The surface covered by this antibody Fv lay across helices of a PadR family transcriptional regulator and extended onto neighbouring loops and strands, mixing aromatic and aliphatic side chains with charged ones.

Target sequence: MSTKDDSPDKSTGTNRSTARRNATAAADLTAFQNNILVILAEEPMYGLAIKRELETYYGEDVNHGRLYPNLDDLVERGFVKKSELDKRTNQYELTDDGLQVVFGHLDWAFSKLVTDDERAETVTDLIDSNTGRALATDGGEC

Starting design: VH: QITLKESGPTLVKPTQTLTLTCTFSGFSMDIDDAAISWIRQPPGKALEWLALITDDGETDNNPSLKSRLTVTKDTSKNQVVLTMTNMDPVDTATYYCARISSSLALDYWGQGTLVTVSS VL: DIQMTQSPSSLSTSVGDRVTITCRASQGVKKYVAWYQQKPGKAPKLLIYEASNLQSGVASRFSGSGSGTDFTFTISSLQPEDVATYFCQQNRRFPQTFGQGTKLEIK

The predicted pose of the binder on its target:
């Protein structure tokens, strides 16, 4: 597909909403917010469970006053949704756009990291290792 | 020393609304960034998690109770309040409040209060 | 909801014996399991958190292990004061759920 285009709308052939979200992806989010998206990529979680995952990753406390405003911001941006309907659970779940932000960041990171076949094999090994860990008990992480 | 205590009625008629208060001391929700949970135990049966509330006012209610639960807090009084609507004899249980630790385990519990739902 | 199934439902053994109680989750819960002791008419007391960590002030004869779906709680040498009902709990997913309990008695 040709990418050279002088038109005012660079999103020709794509959804403007999707293109805008891609443009505001990892660049507009804090590292803390991006880490929340990565955590939620594994599964939907309630707020205290997200807090526990962040604390494990950072190795330090994360208070409610930092967590919940960032969750609310991610919900407002359309990257996370809160549970609704006939359940009264504040369960947070990644939206399709939120997952796209995570993959967009990974894609960008791989474009910098994967410089040759040896590094491509390293990435492949990381993927295989994590696939095996996901099917096994959680003891592999400790 | 950390303590929690449940207070409220011990007898409720079917269809009435139960209101229980958890009063705690030895920690503060806002200063200590604490969360409080409500749990119940029917006589001779397993514990059932009901709800939680954070110092930020975020709540999570057990979906099996279908919006019957409301949890509120008054941080200045070190109190959390559980409201449970449309009580039924199957809701007869000992009701506990407990503090949620950073591991999300329940590290301090109140003594519990038995609530009987009977005509 | 994640179901927590304990085994056995009751156990009678002698002072000094090793006690083992198991708990199985219907879905993976990583290490996010706690164990509680409850004596008659009392609130539960936290013994173990995150599968294997001993709560402060809890005797070292209590221990826990496991990850994923299968968890074990152990009393290395049963003491008379350990007569109670023991519960596991998962807190990976809301609602947090408890096992049905294991009633421990001394012969």
């Amino acid at each position: 597909m040709s990418t050279k285009d002088d038109s005012p709308d660079k999103s020709t052939g794509t959804n403007r909403s999707t293109a805008r979200r891609n443009a505001t992806a990892a660049a507009d989010l804090t590292a803390f917010q991006n880490n929340i998206l990565v955590i939620l990529a594994e599964e939907p979680m309630y707020g205290l469970a997200i807090k526990r995952e962040l604390e494990t990753y950072y190795g330090e406390d994360v208070n409610h006053g930092r967590l919940y405003p960032n969750l609310d911001d991610l919900v407002e941006r359309g990257f996370v949704k809160k549970s609704e309907l006939d359940k009264r659970t504040n369960q947070y779940e990644l939206t399709d756009d939120g997952l796209q932000v995570v993959f967009g960041h990974l894609d960008w990171a791989f474009s910098k990291l994967v410089t040759d076949d040896e590094r491509a094999e390293t990435v492949t090994d990381l993927i295989d290792s994590n696939t095996g860990r996901a099917l096994a008990t959680d003891g592999g992480e400790c | 020393q950390i303590t929690l205590k449940e207070s409220g009625p011990t007898l409720v008629k079917p269809t009435q609304t139960l209101t229980l208060t958890c009063t705690f001391s030895g920690f503060s929700m806002d200063i200590d960034d604490a969360a409080i949970s409500w749990i119940r135990q029917p006589p001779g049966k397993a514990l059932e998690w009901l709800a939680l509330i954070t110092d930020d006012g975020e709540t999570d209610n057990n979906p099996s109770l279908k919006s019957r639960l409301t949890v509120t807090k008054d941080t200045s009084k070190n109190q959390v309040v559980l409201t449970m609507t449309n009580m039924d004899p199957v809701d007869t249980a000992t009701y506990y409040c407990a503090r949620i630790s950073s591991s999300l385990a329940l590290d301090y519990w109140g003594q519990g209060t038995l609530v009987t739902v009977s005509s | 909801d994640i179901q927590m199934t304990q085994s056995p439902s009751s156990l009678s053994t002698s002072v000094g014996d090793r006690v083992t109680i198991t708990c199985r989750a219907s879905q993976g819960v990583k290490k996010y399991v706690a164990w509680y002791q409850q004596k008659p008419g009392k609130a539960p007391k936290l013994l173990i958190y995150e599968a294997s960590n001993l709560q402060s002030g809890v005797a070292s004869r209590f221990s826990g292990s496991g990850s994923g779906t299968d968890f074990t709680f152990t009393i290395s040498s049963l003491q008379p004061e350990d007569v109670a009902t023991y519960f596991c709990q998962q807190n990976r997913r809301f609602p947090q759920t408890f096992g049905q309990g294991t009633k421990l008695e001394i012969k």

All structures and outcomes here came from computation, and none was confirmed by experiment. Binder residues are marked HC (heavy chain) or LC (light chain), and unmarked residues belong to the target. Numbering is sequential along each chain, not by an antibody scheme.

The first candidate combined HC T59I and LC K31I. The threonine had hydrogen-bonded to N90 through its backbone, while the lysine had no steady partner. The pair was predicted to be tolerated, with no gain, so the starting design remained the current lead. HC I59 kept the backbone bond and rested against R88, but HC N61 lost its backbone bond to R88, possibly an even trade. LC I31 found no partner either.

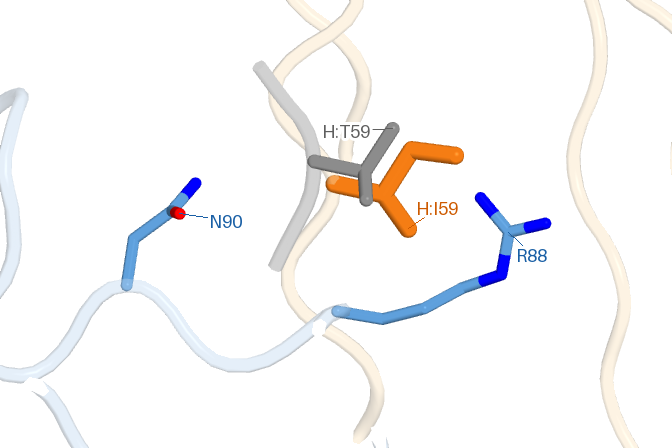
HC T59I near R88 and N90, with the old side chain gray, the new one orange and target residues blue. Each close-up shows one of several predicted models, with close polar atoms joined by dashes; some don't hold up in repeat predictions, and the text doesn't count them.

Next came HC D33S and HC D56S. HC D33 had touched N63 and hydrogen-bonded to H64, whereas HC D56 only grazed H64, G65, Y68 and P69. This candidate scored above the start and became the current lead. HC S33 kept bonding to H64, HC S56 settled against that histidine, and HC D60 gained a backbone bond to R88, although LC K30 lost its salt bridge to E53. A closer fit around H64 may have helped.

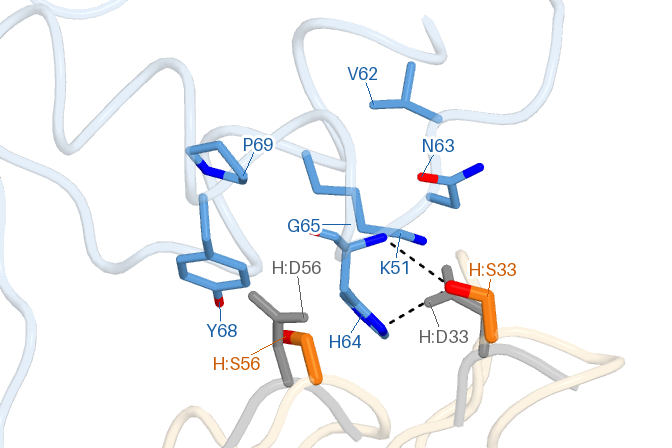
HC D33S and HC D56S with N63, H64, G65 and Y68.

HC S33D then put aspartate back in place of the serine contacting N63 and H64. The predicted effect was neutral, and the current lead kept serine. The aspartate held both neighbours and added a salt bridge to K51. Since either residue served here, HC D56S probably accounted for the preceding gain.

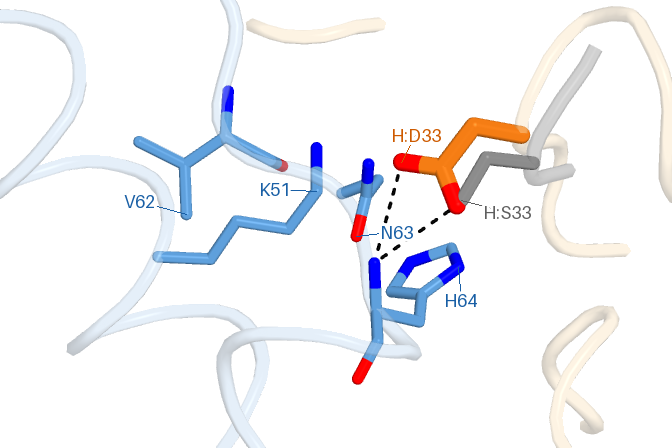
HC S33D with K51, V62, N63 and H64.

HC T54Y and LC R93I replaced a threonine lying against H64 and an arginine salt-bridged to E43. The result was expected to be a far weaker binder, and no reliable bound arrangement emerged. Crowding by the tyrosine and loss of the charge pair were both plausible causes.

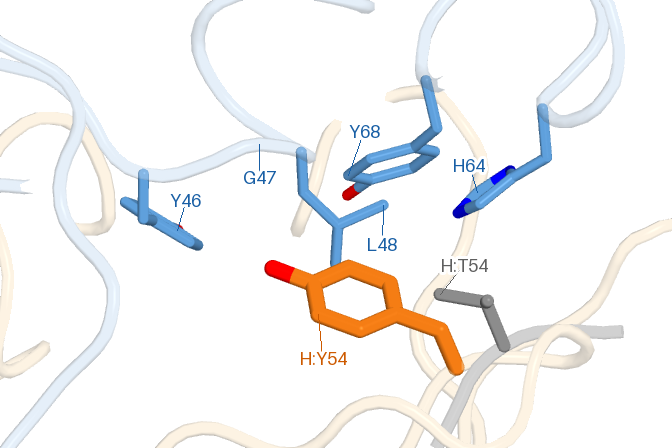
HC T54Y with Y46, L48, H64 and Y68.

Another candidate paired HC A35S, at the fringe of L48 and H64, with LC R93N, again changing a partner of E43. It scored below the current lead. The serine stayed peripheral, the asparagine only brushed Y46, and HC S33 lost hydrogen bonds to H64. The cost could have arisen at either site.

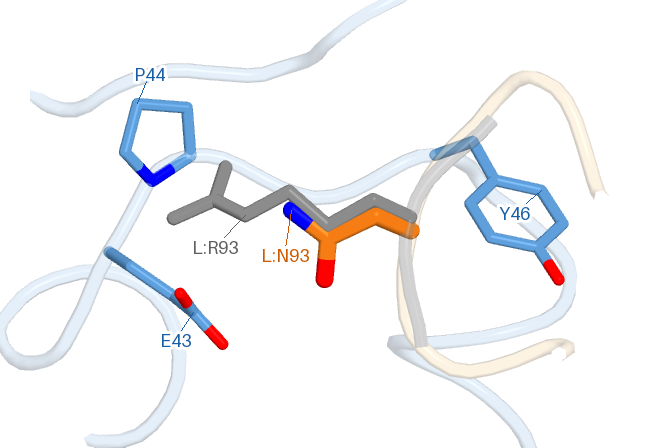
LC R93N with E43, P44 and Y46.

HC D55P changed an aspartate that both touched and hydrogen-bonded to H64. It was predicted to be tolerated but was not carried forward. Proline still lay against H64, suggesting that the hydrogen bond was dispensable, although HC S33 and HC S56 lost some nearby contacts.

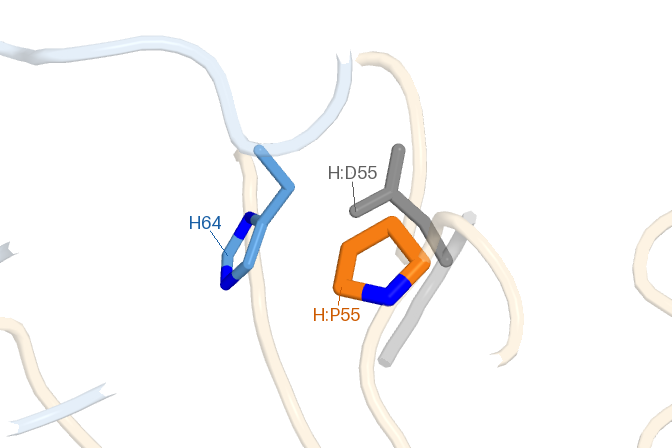
HC D55P beside H64.

LC Q96W replaced a glutamine that scarcely reached Y46. The mutation was predicted to be advantageous and entered the current lead. Tryptophan pressed against Y46 and hydrogen-bonded to it. Its broad ring with a polar NH likely suited the tyrosine well enough to outweigh a lost contact between HC I100 and L48.

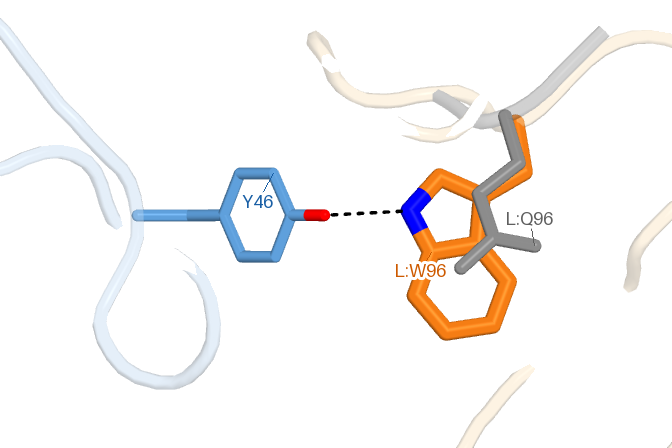
LC Q96W beside Y46.

HC T54F and LC R92Q altered the threonine next to H64 and another arginine paired with E43. Together they were predicted to be severely damaging, and the complex could not be modelled with confidence. Both candidates with an aromatic ring at HC 54 had now fared very poorly, which suggested limited room there, though each had also lost an arginine.

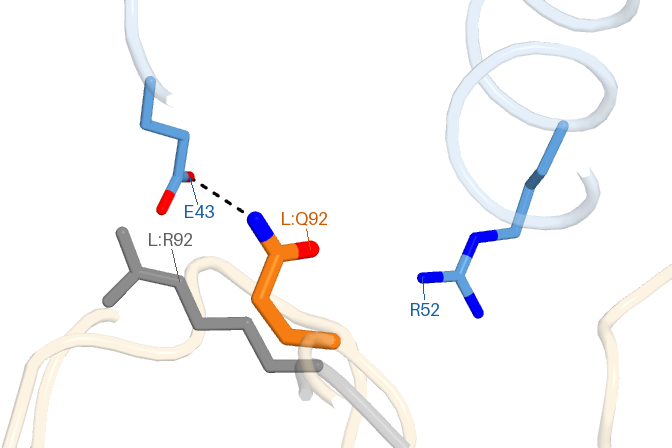
LC R92Q with E43 and R52.

The next candidate carried HC S33D, HC D55P, LC N91D and LC F94L. Beforehand, HC S33 had contacted N63 and H64, HC D55 had bonded to H64, LC N91 had bonded to Y46 and R52, and LC F94 had leaned on Y46 and T89. The combination was expected to be a stronger binder, and all four mutations passed into the current lead.

LC D91 now formed a salt bridge with R52, LC L94 retained the phenylalanine's partners, and HC D33 and HC P55 both met H64. Elsewhere, HC T54 reached Y68, LC W96 reached L48, and the HC K66 backbone bonded to R88. The new charge pair was an attractive explanation, since each HC mutation had been neutral alone, but its contribution was not isolated.

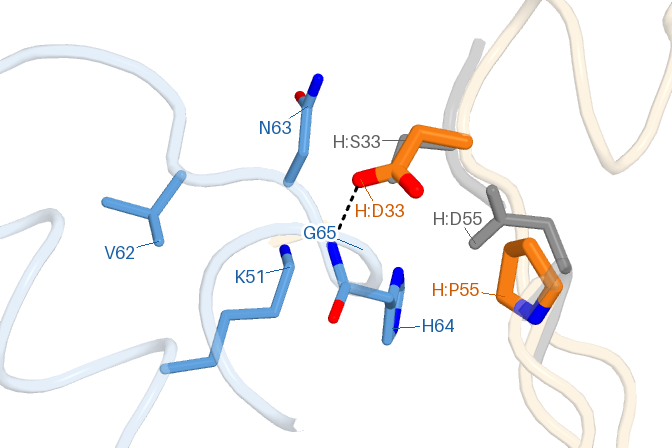
HC S33D and HC D55P with K51, N63, H64 and G65.

HC S56Y and LC R92N changed the serine against H64 and an arginine bridging to E43. This candidate scored level with the current lead, which stayed in place. The tyrosine spread over H64, Y68 and P69 and hydrogen-bonded to D72, while the asparagine gave up the salt bridge. Gain and loss may have cancelled, or neither mattered much.

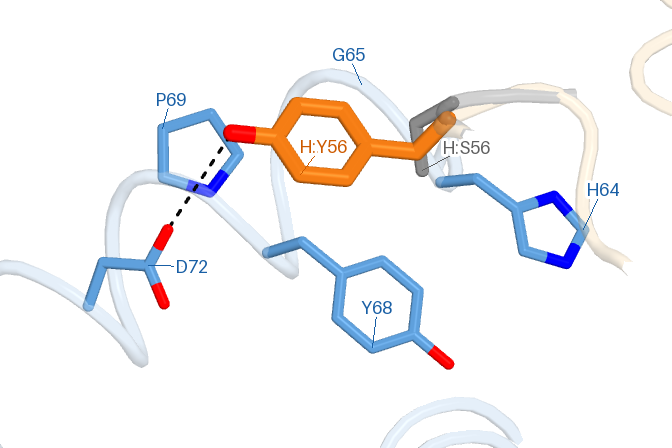
HC S56Y with H64, Y68, P69 and D72.

The same contacts with H64 and E43 were varied through HC S56D and LC R92K. The predicted effect was negligible, and neither was kept. Lysine preserved the salt bridge, and aspartate lay against H64 and Y68. That argued against simple charge repulsion as the reason HC D56S had seemed useful earlier.

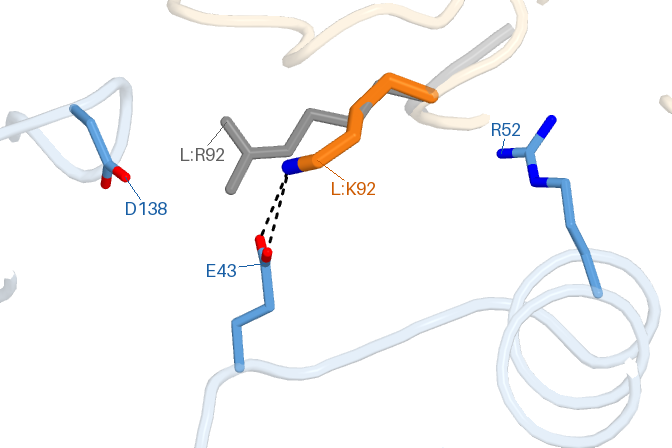
LC R92K with E43, R52 and D138.

LC D91F replaced the aspartate that paired with R52 and bonded through its backbone to Y46. This mutation was expected to hurt. The backbone bond survived, but the salt bridge disappeared, as did the HC S103 bond to R52 and the HC L104 contact with Y46. LC E50 picked up R52, apparently without making up the loss. A small polar side chain seemed to suit this spot better than a bulky, nonpolar ring.

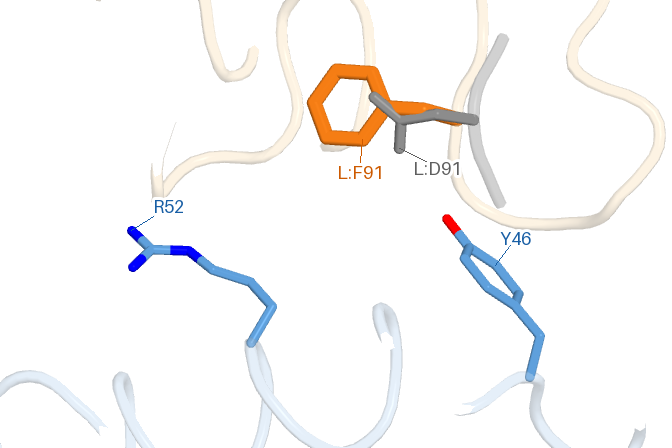
LC D91F with Y46 and R52.

HC E58L and HC S102W changed a glutamate resting on Y68 and a serine at the edge of R52 and E55. The predicted effect was negative. Leucine still touched Y68, and tryptophan remained marginal. HC S56 lost contact with H64 and HC K66 with R88, but the contacts did not clearly explain the decline.

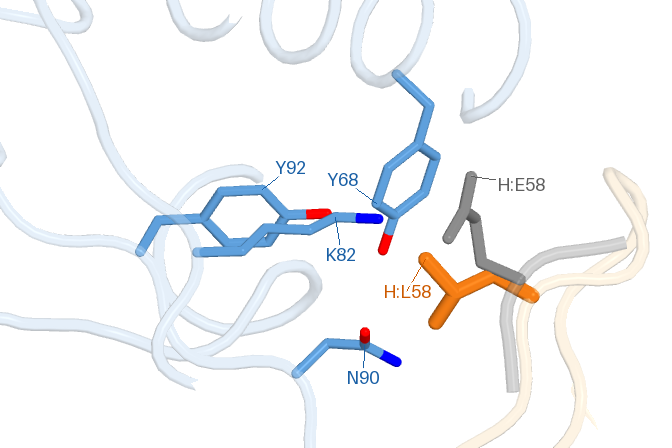
HC E58L with target residues Y68, K82, N90 and Y92.

HC S103R came with LC R92N. The serine's backbone had bonded to R52, and the LC arginine had paired with E43. The mutations were predicted to be tolerated, leaving the current lead unchanged. HC R103 kept the backbone bond, lay along R52 and hydrogen-bonded to target T56. Again the LC R92 salt bridge looked expendable, at least when contacts were added elsewhere.

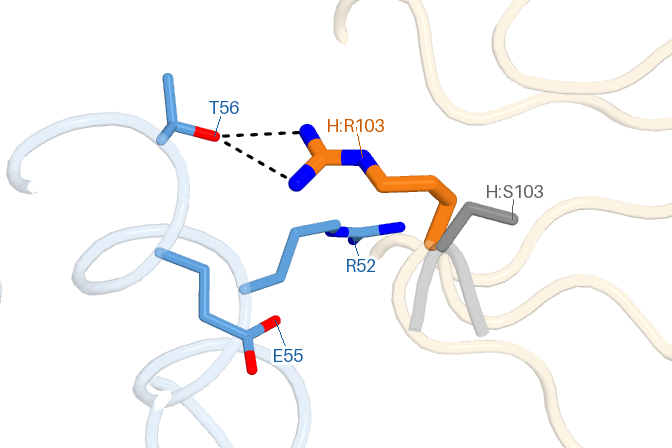
HC S103R with target residues R52, E55 and T56.

LC R93Y exchanged the adjacent arginine, also salt-bridged to E43. It was expected neither to help nor to hurt and was not retained. Tyrosine lay against E43 and hydrogen-bonded to it, while LC K30 lost its own bridge there. Given the poorer isoleucine and asparagine candidates, reaching E43 may have mattered more than charge, although both carried a second mutation.

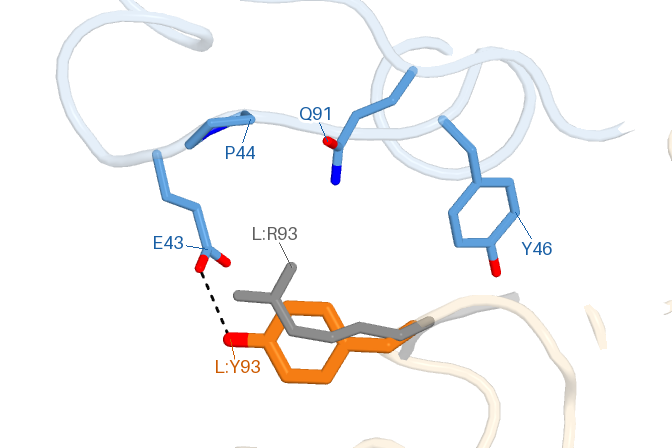
LC R93Y with E43, P44 and Y46.

HC P55S, HC S56P, HC G57D and HC D60H together remodelled CDR-H2. The old proline and serine had touched H64, the glycine had no steady partner, and the aspartate had contacted T89 and hydrogen-bonded to N90. The set was predicted to be damaging. HC H60 touched Y46, T89 and N90 without those hydrogen bonds, HC P56 met H64 and Y68, HC S55 hardly reached H64, and HC D57 stayed unengaged. Bonds from HC D33 to H64 and HC N61 to R88 were also lost. Missing polar contacts or an altered loop shape could have been responsible.

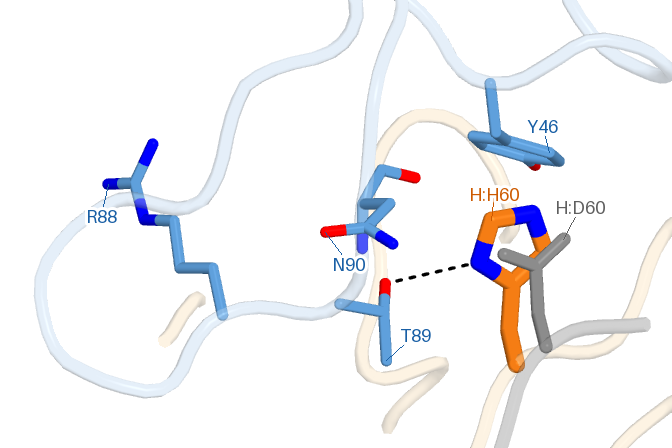
HC D60H with Y46, R88, T89 and N90.

The best design overall came from the candidate combining HC S33D, HC D55P, LC N91D and LC F94L. It differed from the start by HC D55P, HC D56S, LC N91D, LC F94L and LC Q96W, and was expected to be a far stronger binder.

Final design: VH: QITLKESGPTLVKPTQTLTLTCTFSGFSMDIDDAAISWIRQPPGKALEWLALITPSGETDNNPSLKSRLTVTKDTSKNQVVLTMTNMDPVDTATYYCARISSSLALDYWGQGTLVTVSS VL: DIQMTQSPSSLSTSVGDRVTITCRASQGVKKYVAWYQQKPGKAPKLLIYEASNLQSGVASRFSGSGSGTDFTFTISSLQPEDVATYFCQQDRRLPWTFGQGTKLEIK

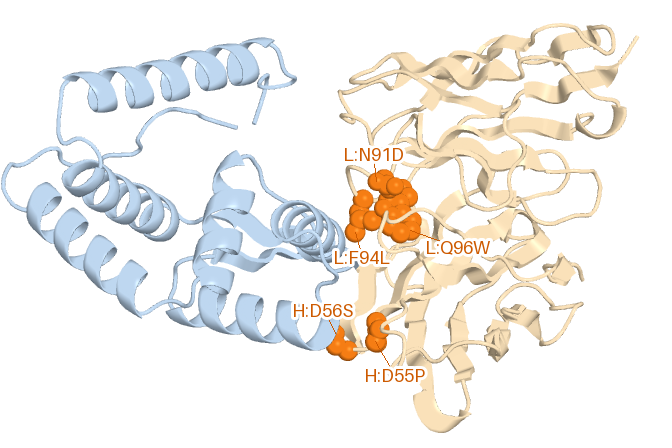
The whole final complex, with the target pale blue, the binder pale orange and side chains that differ from the start shown as orange spheres.

For this target, the predictions favored hydrophobic cover over Y46 and L48, supplied by LC W96, LC L94, HC L52, HC I100 and HC L104, with the tryptophan the clearest single gain. Beside that patch, they favored a small polar or acidic residue at LC 91 facing R52, and long basic or hydrogen-bonding side chains facing E42 and E43 from LC 30, 92 and 93, with some latitude at LC 92.

Around H64, they accepted aspartate or serine at HC 33, aspartate or proline at HC 55, and serine or even tyrosine at HC 56, with a compact threonine at HC 54. Backbone bonds from HC 59 and HC 61, together with HC D60, held the strand from R88 to N90. The predictions disfavored phenylalanine at LC 91 and, on the less certain evidence of combined mutations, aromatic rings at HC 54, losing the LC 93 contact with E43, the HC E58L and HC S102W pair, and wholesale changes to CDR-H2.